# Reading a nanobody interface, swap by swap

A glutamate on a helix, within reach of both CDR2 and CDR3 of a nanobody, marks this site on a ubiquitin-like domain-containing protein from an unclassified Candidatus Micrarchaeota archaeon.

Target: MSEFNIKVTQTTSGKEIILAVEGDYSVSSVLEVLAENLHLKDRFVLATKENKILNPDMTLEEAEIKENQELLLIPDPTGG

Starting nanobody: QVQLQESGGGLVQAGGSLRLSCAASGRTSILNSMGWFRQAPGKEREFVATVHPKYGIKVYADFVKGRFTLSRDNAKNMVYLQMNSLKPEDTAVYYCGARQVIKYPGLREIIFYWGQGTQVTVSS

The two are predicted to dock like this:
């Protein structure tokens, strides 16, 4: 699979970052990298701009995430 | 237990290009990410780009806007930053940085490793 960019906006800060990913990467691996990069202490989820939460067990390809997709990093509404 | 060595900085005209290199040595298997940060005079050090050695995911700051490309050579524990379309506001000391995440029950500890920095100066 080829590498492509996605943009992630952390809703709590408005901070935007770009990730270079491949379609066979899991949503959970993206979340782990974001947590480490942004020093996140709480649980977070990725969602589309339409606020549809991505299943962490899916690959990016399975979740239909494409080049230049914009995603939101949102605090987990369930709290655990 | 980890040493980082930068190279490739210098003076370049606006619109020009530079390639920064960072070599990691020592106990590099403990690292969770490697990449580049920069600090301009009178400003706080800011994130530029990192790569997670295990997952291969690269993260770029928004201001990069496709002008910089991070690449790596895992076998040599090297990361590179190709900087194109350089602007005077890119003038800064560029630091190679690496992170180790240590997990305990209920908490995480993050240890940073830094190189000495390499000056990039972009003249107009």
């Amino acid at each position: 699979m080829s590498e492509f960019n996605i943009k992630v906006t952390q809703t709590t800060s408005g901070k935007e970052i770009i990730l270079a990913v491949e379609g066979d990467y899991s949503v959970s691996s993206v979340l782990e990298v974001l947590a480490e990069n942004l020093h996140l202490k709480d649980r977070f989820v990725l969602a589309t701009k339409e606020n549809k939460i991505l299943n962490p067990d899916m690959t990016l390809e399975e979740a239909e995430i494409k080049e230049n997709q914009e995603l939101l990093l949102i605090p987990d509404p369930t709290g655990g | 237990q980890v040493q980082l060595q930068e190279s490739g900085g210098g003076l370049v005209q606006a619109g020009g290009s530079l390639r920064l290199s960072c070599a990691a040595s020592g106990r590099t298997s403990i690292l969770n990410s490697m990449g580049w940060f920069r600090q301009a005079p009178g400003k706080e050090r800011e994130f530029v780009a990192t790569v997670h050695p295990k997952y291969g995911i690269k993260v770029y700051a928004d201001f990069v806007k496709g002008r910089f490309t991070l690449s790596r050579d895992n076998a040599k524990n090297m990361v590179y930053l190709q900087m194109n379309s350089l602007k005077p506001e890119d003038t800064a000391v560029y630091y190679c940085g690496a992170r180790q995440v240590i997990k305990y029950p209920g908490l995480r500890e993050i240890i940073f490793y830094w190189g000495q920095g390499t000056q990039v100066t972009v003249s107009s």

All structures here are predicted, and the binding outcomes are computed from them rather than measured. Numbering is sequential along each chain, not by antibody convention.

That glutamate is the target's E36. Its helix also carries S29, E32, V33 and N37, beside a strand running from E16 to V21. Every swap is in the binder, and each trial is compared with the baseline, the best design so far.

## Trial 1

F112 in CDR3 only grazes target H39. How would F112S change the predicted interaction?

It likely wouldn't change it. Serine makes no lasting contact, so the ring probably contributes little. The baseline stays.

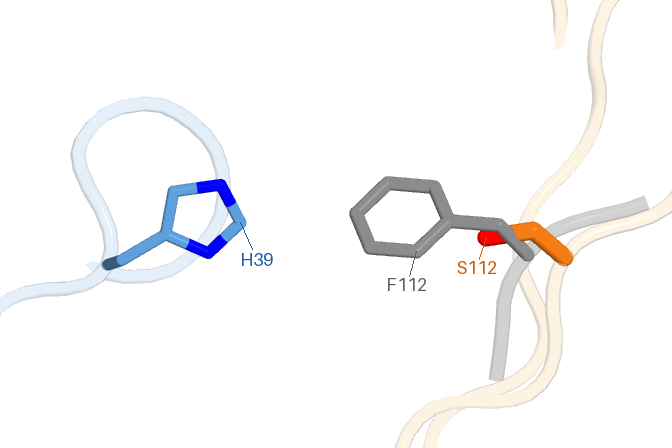
F112S near target H39, with the old side chain gray, the new one orange and target residues blue. Dashes in these pictures mark polar contacts in a single prediction; the text counts only contacts that most of the models share.

## Trial 2

R99 in CDR3 hydrogen-bonds to the backbone of target E36. Is R99G neutral for predicted binding?

No, it's detrimental, and is dropped. Glycine has no side chain to reach the helix, which likely explains the loss.

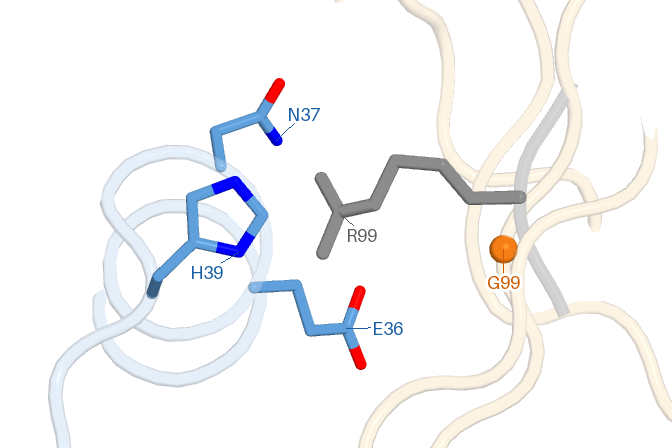
R99G with target E36, N37 and H39.

## Trial 3

M34 in CDR1 has no stable contact with the target. What would you expect M34I to do to binding strength?

Probably strengthen it, and I34 joins the baseline. Isoleucine makes no stable contact either, and binder Y55 stops packing on target V33, so the contacts don't explain the gain.

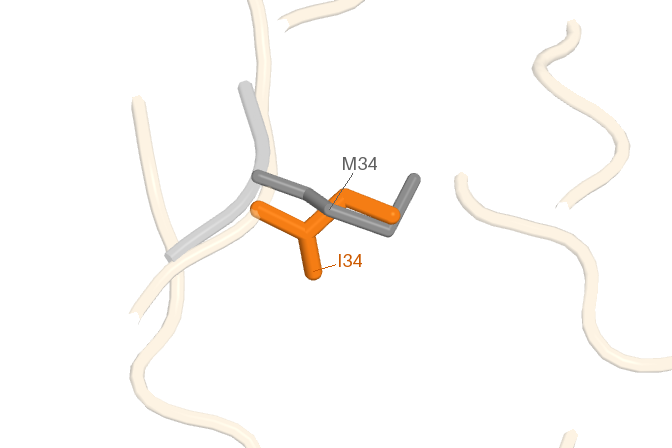
M34I, with no target residue close enough to draw.

## Trial 4

I57 in CDR2 nestles among target L19, V21, Y25, S29, V30 and V33. Does I57Y raise predicted binding?

It doesn't; it lowers it sharply, and is discarded. No reliable binding pose emerges. Tyrosine is probably too bulky for this largely hydrophobic pocket between helix and strand.

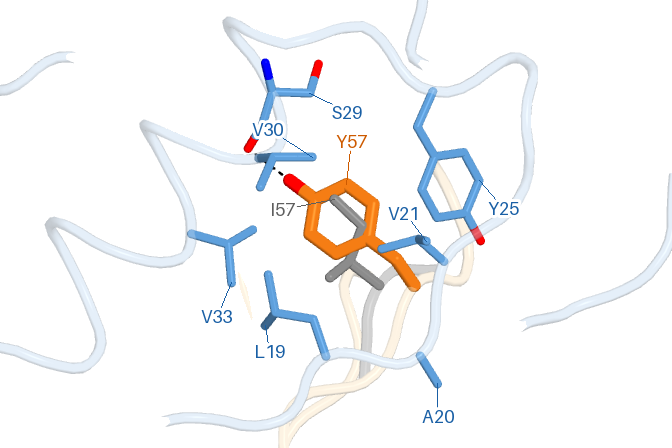
I57Y amid target L19, V21, Y25, S29, V30 and V33.

## Trial 5

R99 bonds to target E36's backbone, while F112 now has no stable contact. If the binder carried R99F and F112Y, would its modelled binding get stronger?

Yes, and both enter the baseline. F99 lies against target E36 and N37, and Y112 hydrogen-bonds to target H39. Binder Y55 regains target V33, while binder V59 leaves N37. The new packing and the new hydroxyl may each help, but their shares can't be separated.

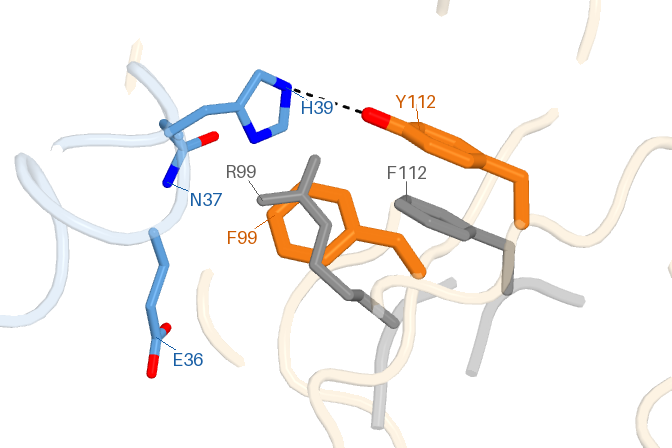
R99F and F112Y with target E36, N37 and H39.

## Trial 6

Y55 in CDR2 rests on target S29, E32 and V33 and hydrogen-bonds to E32. How would Y55F alter the computed interaction?

It likely wouldn't, so Y55 stays. Phenylalanine keeps the packing without the hydrogen bond, suggesting that the hydroxyl is dispensable.

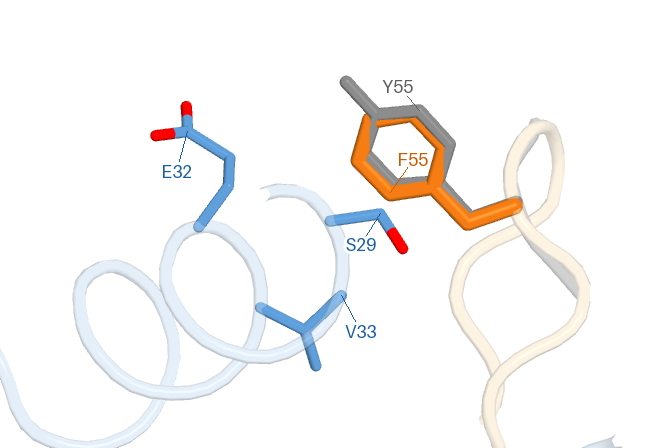
Y55F against target S29, E32 and V33.

## Trial 7

Y55 sits on target S29, E32 and V33, and F99 on E36 and N37. Is combining Y55F with F99Y neutral for predicted binding?

No, it's detrimental, and the baseline holds. F55 packs as before, but Y99 barely reaches E36 and N37. Binder N32 loses its packing on target E36, T50 its bond to target N37, and V59 its packing on target L19. Since Y55F alone is neutral, the extra hydroxyl at 99 is the likely cause.

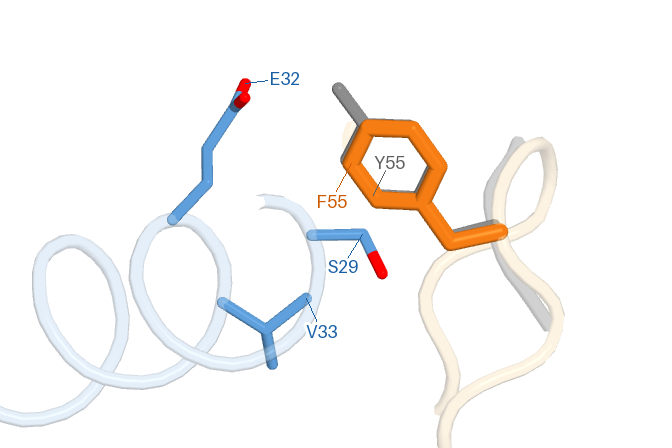
Y55F with target S29, E32 and V33.

## Trial 8

S33 in CDR1 brushes target N37, and Y55 lies along the target helix. What would you expect from S33G with Y55F?

Probably no change in binding, and neither is kept. G33 has no lasting contact, and F55 again packs without bonding to target E32. The serine side chain appears to add little.

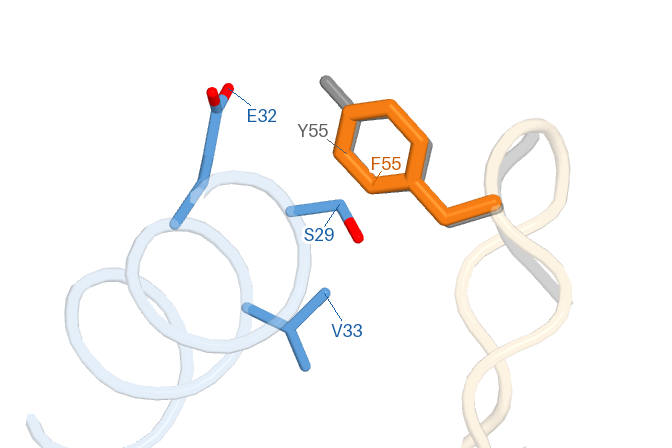
Y55F beside target S29, E32 and V33.

## Trial 9

R108 in CDR3 hydrogen-bonds to the backbone of target L40. Does R108P raise computed binding?

It doesn't; binding is flat, and R108 remains. Proline only skims target K41, so the lost bond at the site's edge seems inessential.

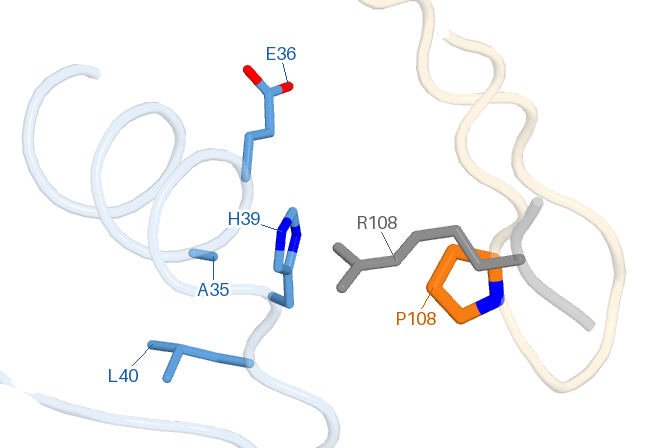
R108P near target A35, E36, H39 and L40.

## Trial 10

I57 packs against target L19, Y25, S29, V30 and V33. With I57S, would predicted binding get stronger?

No, it would weaken greatly, so I57 stays. The pose becomes uncertain. Small, polar serine presumably leaves the pocket unfilled; together with the tyrosine result, this suggests a need for a medium-sized hydrophobic side chain.

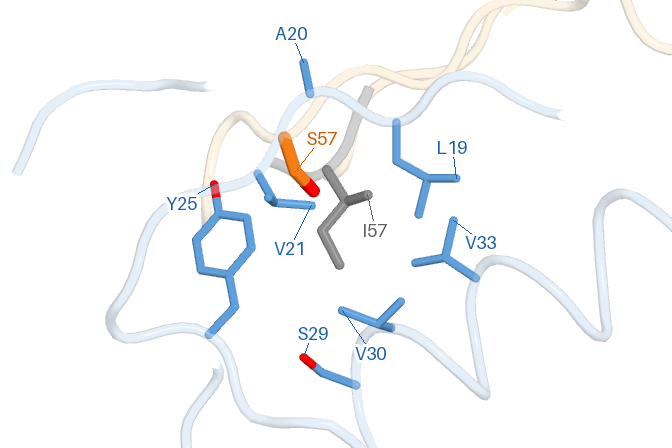
I57S amid target L19, V21, Y25, S29, V30 and V33.

## Trial 11

Y55 covers target S29, E32 and V33, bonding to E32. How would Y55L affect the modelled interaction?

It likely wouldn't affect it, and the baseline stands. Leucine packs only on target S29, so even the aromatic ring appears optional.

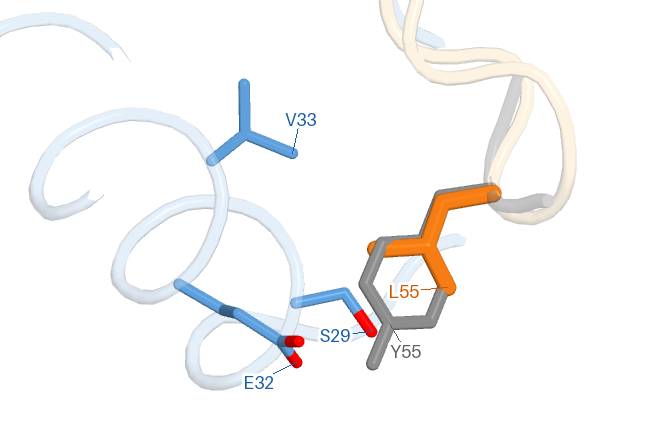
Y55L with target S29, E32 and V33.

## Trial 12

N32 in CDR1 packs against and hydrogen-bonds to target E36, while Y112 bonds to target H39. Is N32D with Y112P neutral for predicted binding?

No, it's severely detrimental, and both are dropped. D32 puts a negative charge beside E36, P112 loses H39, and binder F99 comes away from E36 and N37. Charge repulsion and a proline-distorted CDR3 could both contribute.

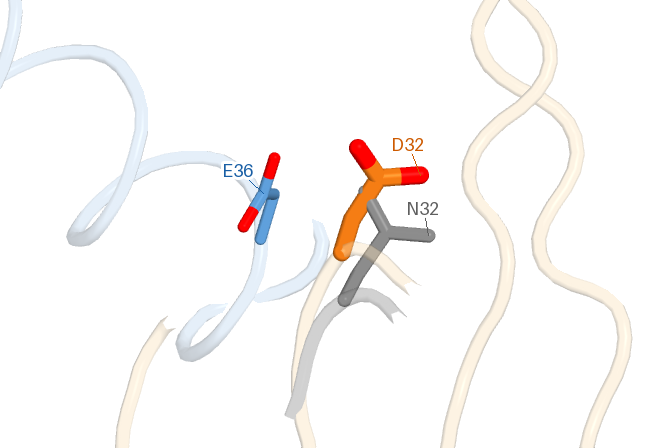
N32D beside target E36.

## Trial 13

Binder N32 touches and bonds to target E36. What would you expect N32D alone to do to binding?

Probably weaken it, so N32 stays. The aspartate again sits near E36 and likely repels it. The loss is smaller than in trial 12, implying that Y112P adds harm there.

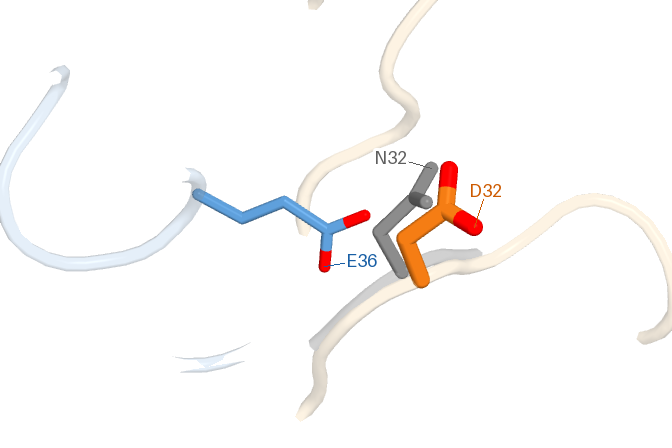
N32D next to target E36.

## Trial 14

K58 in CDR2 packs on target E3 and A20, forming a salt bridge with E3 and a backbone hydrogen bond with A20. V101 in CDR3 rests on target E36. Do K58M and V101R together raise predicted binding?

They don't; they lower it drastically, and neither is kept. No dependable pose is found. Methionine cannot form the salt bridge, and arginine may crowd the helix despite its complementary charge, but either swap could be responsible.

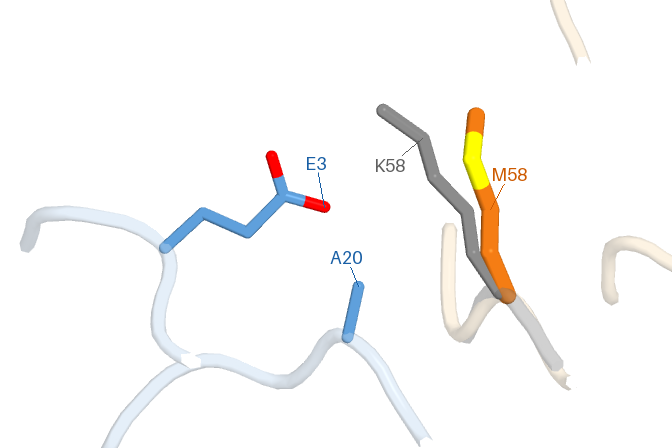
K58M with target E3 and A20.

## Trial 15

I110 in CDR3 leans on target H39. If the binder carried I110L, would its computed binding get stronger?

Yes, it would, and L110 joins the baseline. Yet leucine only brushes target E36 and H39, and binder N32 loses its bond and packing with E36. The contacts leave this gain unexplained.

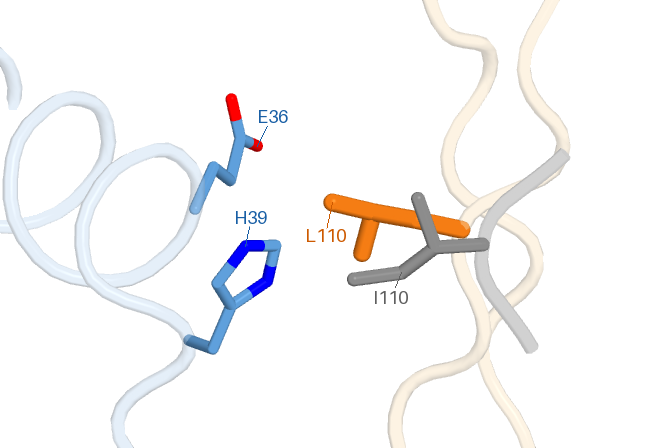
I110L near target E36 and H39.

## Trial 16

F99 lies against target E36 and N37. How would F99K change the predicted interaction?

It would weaken it, so F99 stays. Lysine bonds to E36's backbone, as arginine did, but gives up the ring's packing. Binder T50 loses its bond to target N37, while Y55 and D62 stop packing on target V33 and E16, respectively. A flat nonpolar face seems to suit this spot better than a flexible positive side chain.

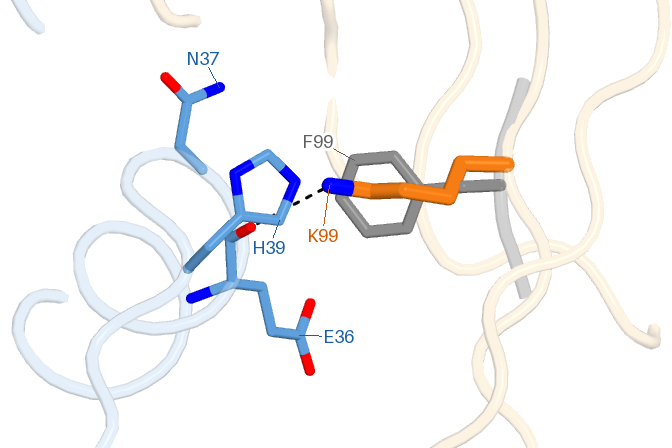
F99K with target E36, N37 and H39.

## Trial 17

Binder S29 in CDR1 and L107 in CDR3 have no stable target contacts. Is S29G with L107E neutral for modelled binding?

Yes, neutral, and the baseline is unchanged. Neither new residue engages the target, which probably explains the tolerance.

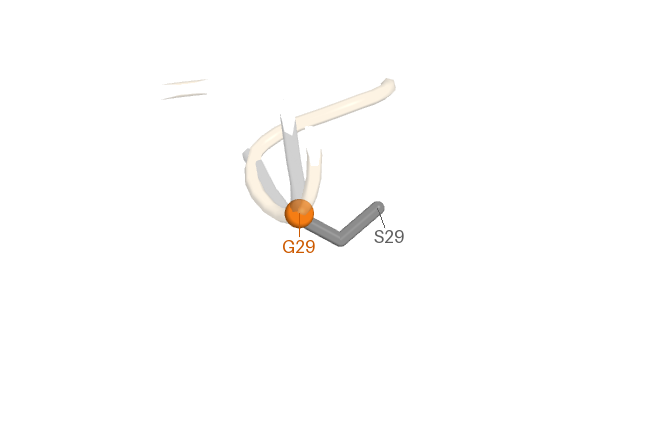
S29G, with no target residue near enough to draw.

## The resulting design

The best design comes from trial 15 and carries M34I, R99F, I110L and F112Y. It is predicted to bind far better than the starting nanobody, with a confidently modelled interface.

Final nanobody: QVQLQESGGGLVQAGGSLRLSCAASGRTSILNSIGWFRQAPGKEREFVATVHPKYGIKVYADFVKGRFTLSRDNAKNMVYLQMNSLKPEDTAVYYCGAFQVIKYPGLRELIYYWGQGTQVTVSS

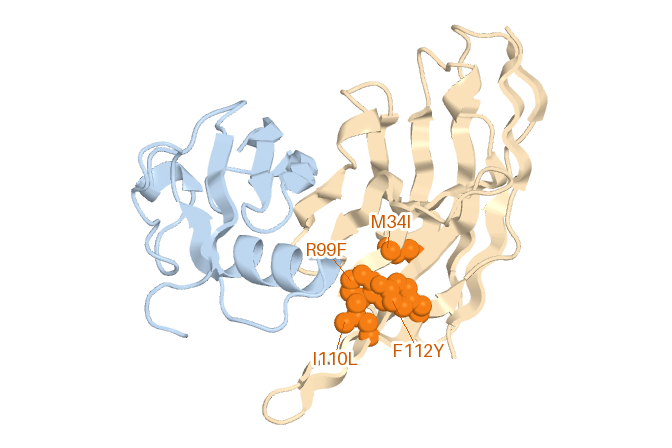
The final complex, with the target pale blue, the binder pale orange and side chains that differ from the start as orange spheres.

## What this target wants

The predictions favor a medium-sized hydrophobic residue at binder position 57, with isoleucine filling the pocket lined by target L19, Y25, V30 and V33. Beside it, K58 and Y60 pair with the target strand's backbone at A20 and I18, and K58 reaches target E3. Keeping K58 and V101 is prudent, though they are only tested together.

Along the helix, the predictions favor phenylalanine at 99 against target E36 and N37, in company with Y112 bonding to target H39. Binder T50 also bonds to N37. I34 and L110 help for reasons the contacts don't reveal. Position 55 accepts tyrosine, phenylalanine or leucine, and 108 tolerates proline.

They disfavor tyrosine or serine at 57, a negative charge at binder position 32 beside target E36, and glycine or lysine at 99. Tyrosine at 99 and proline at 112 are probably best avoided too.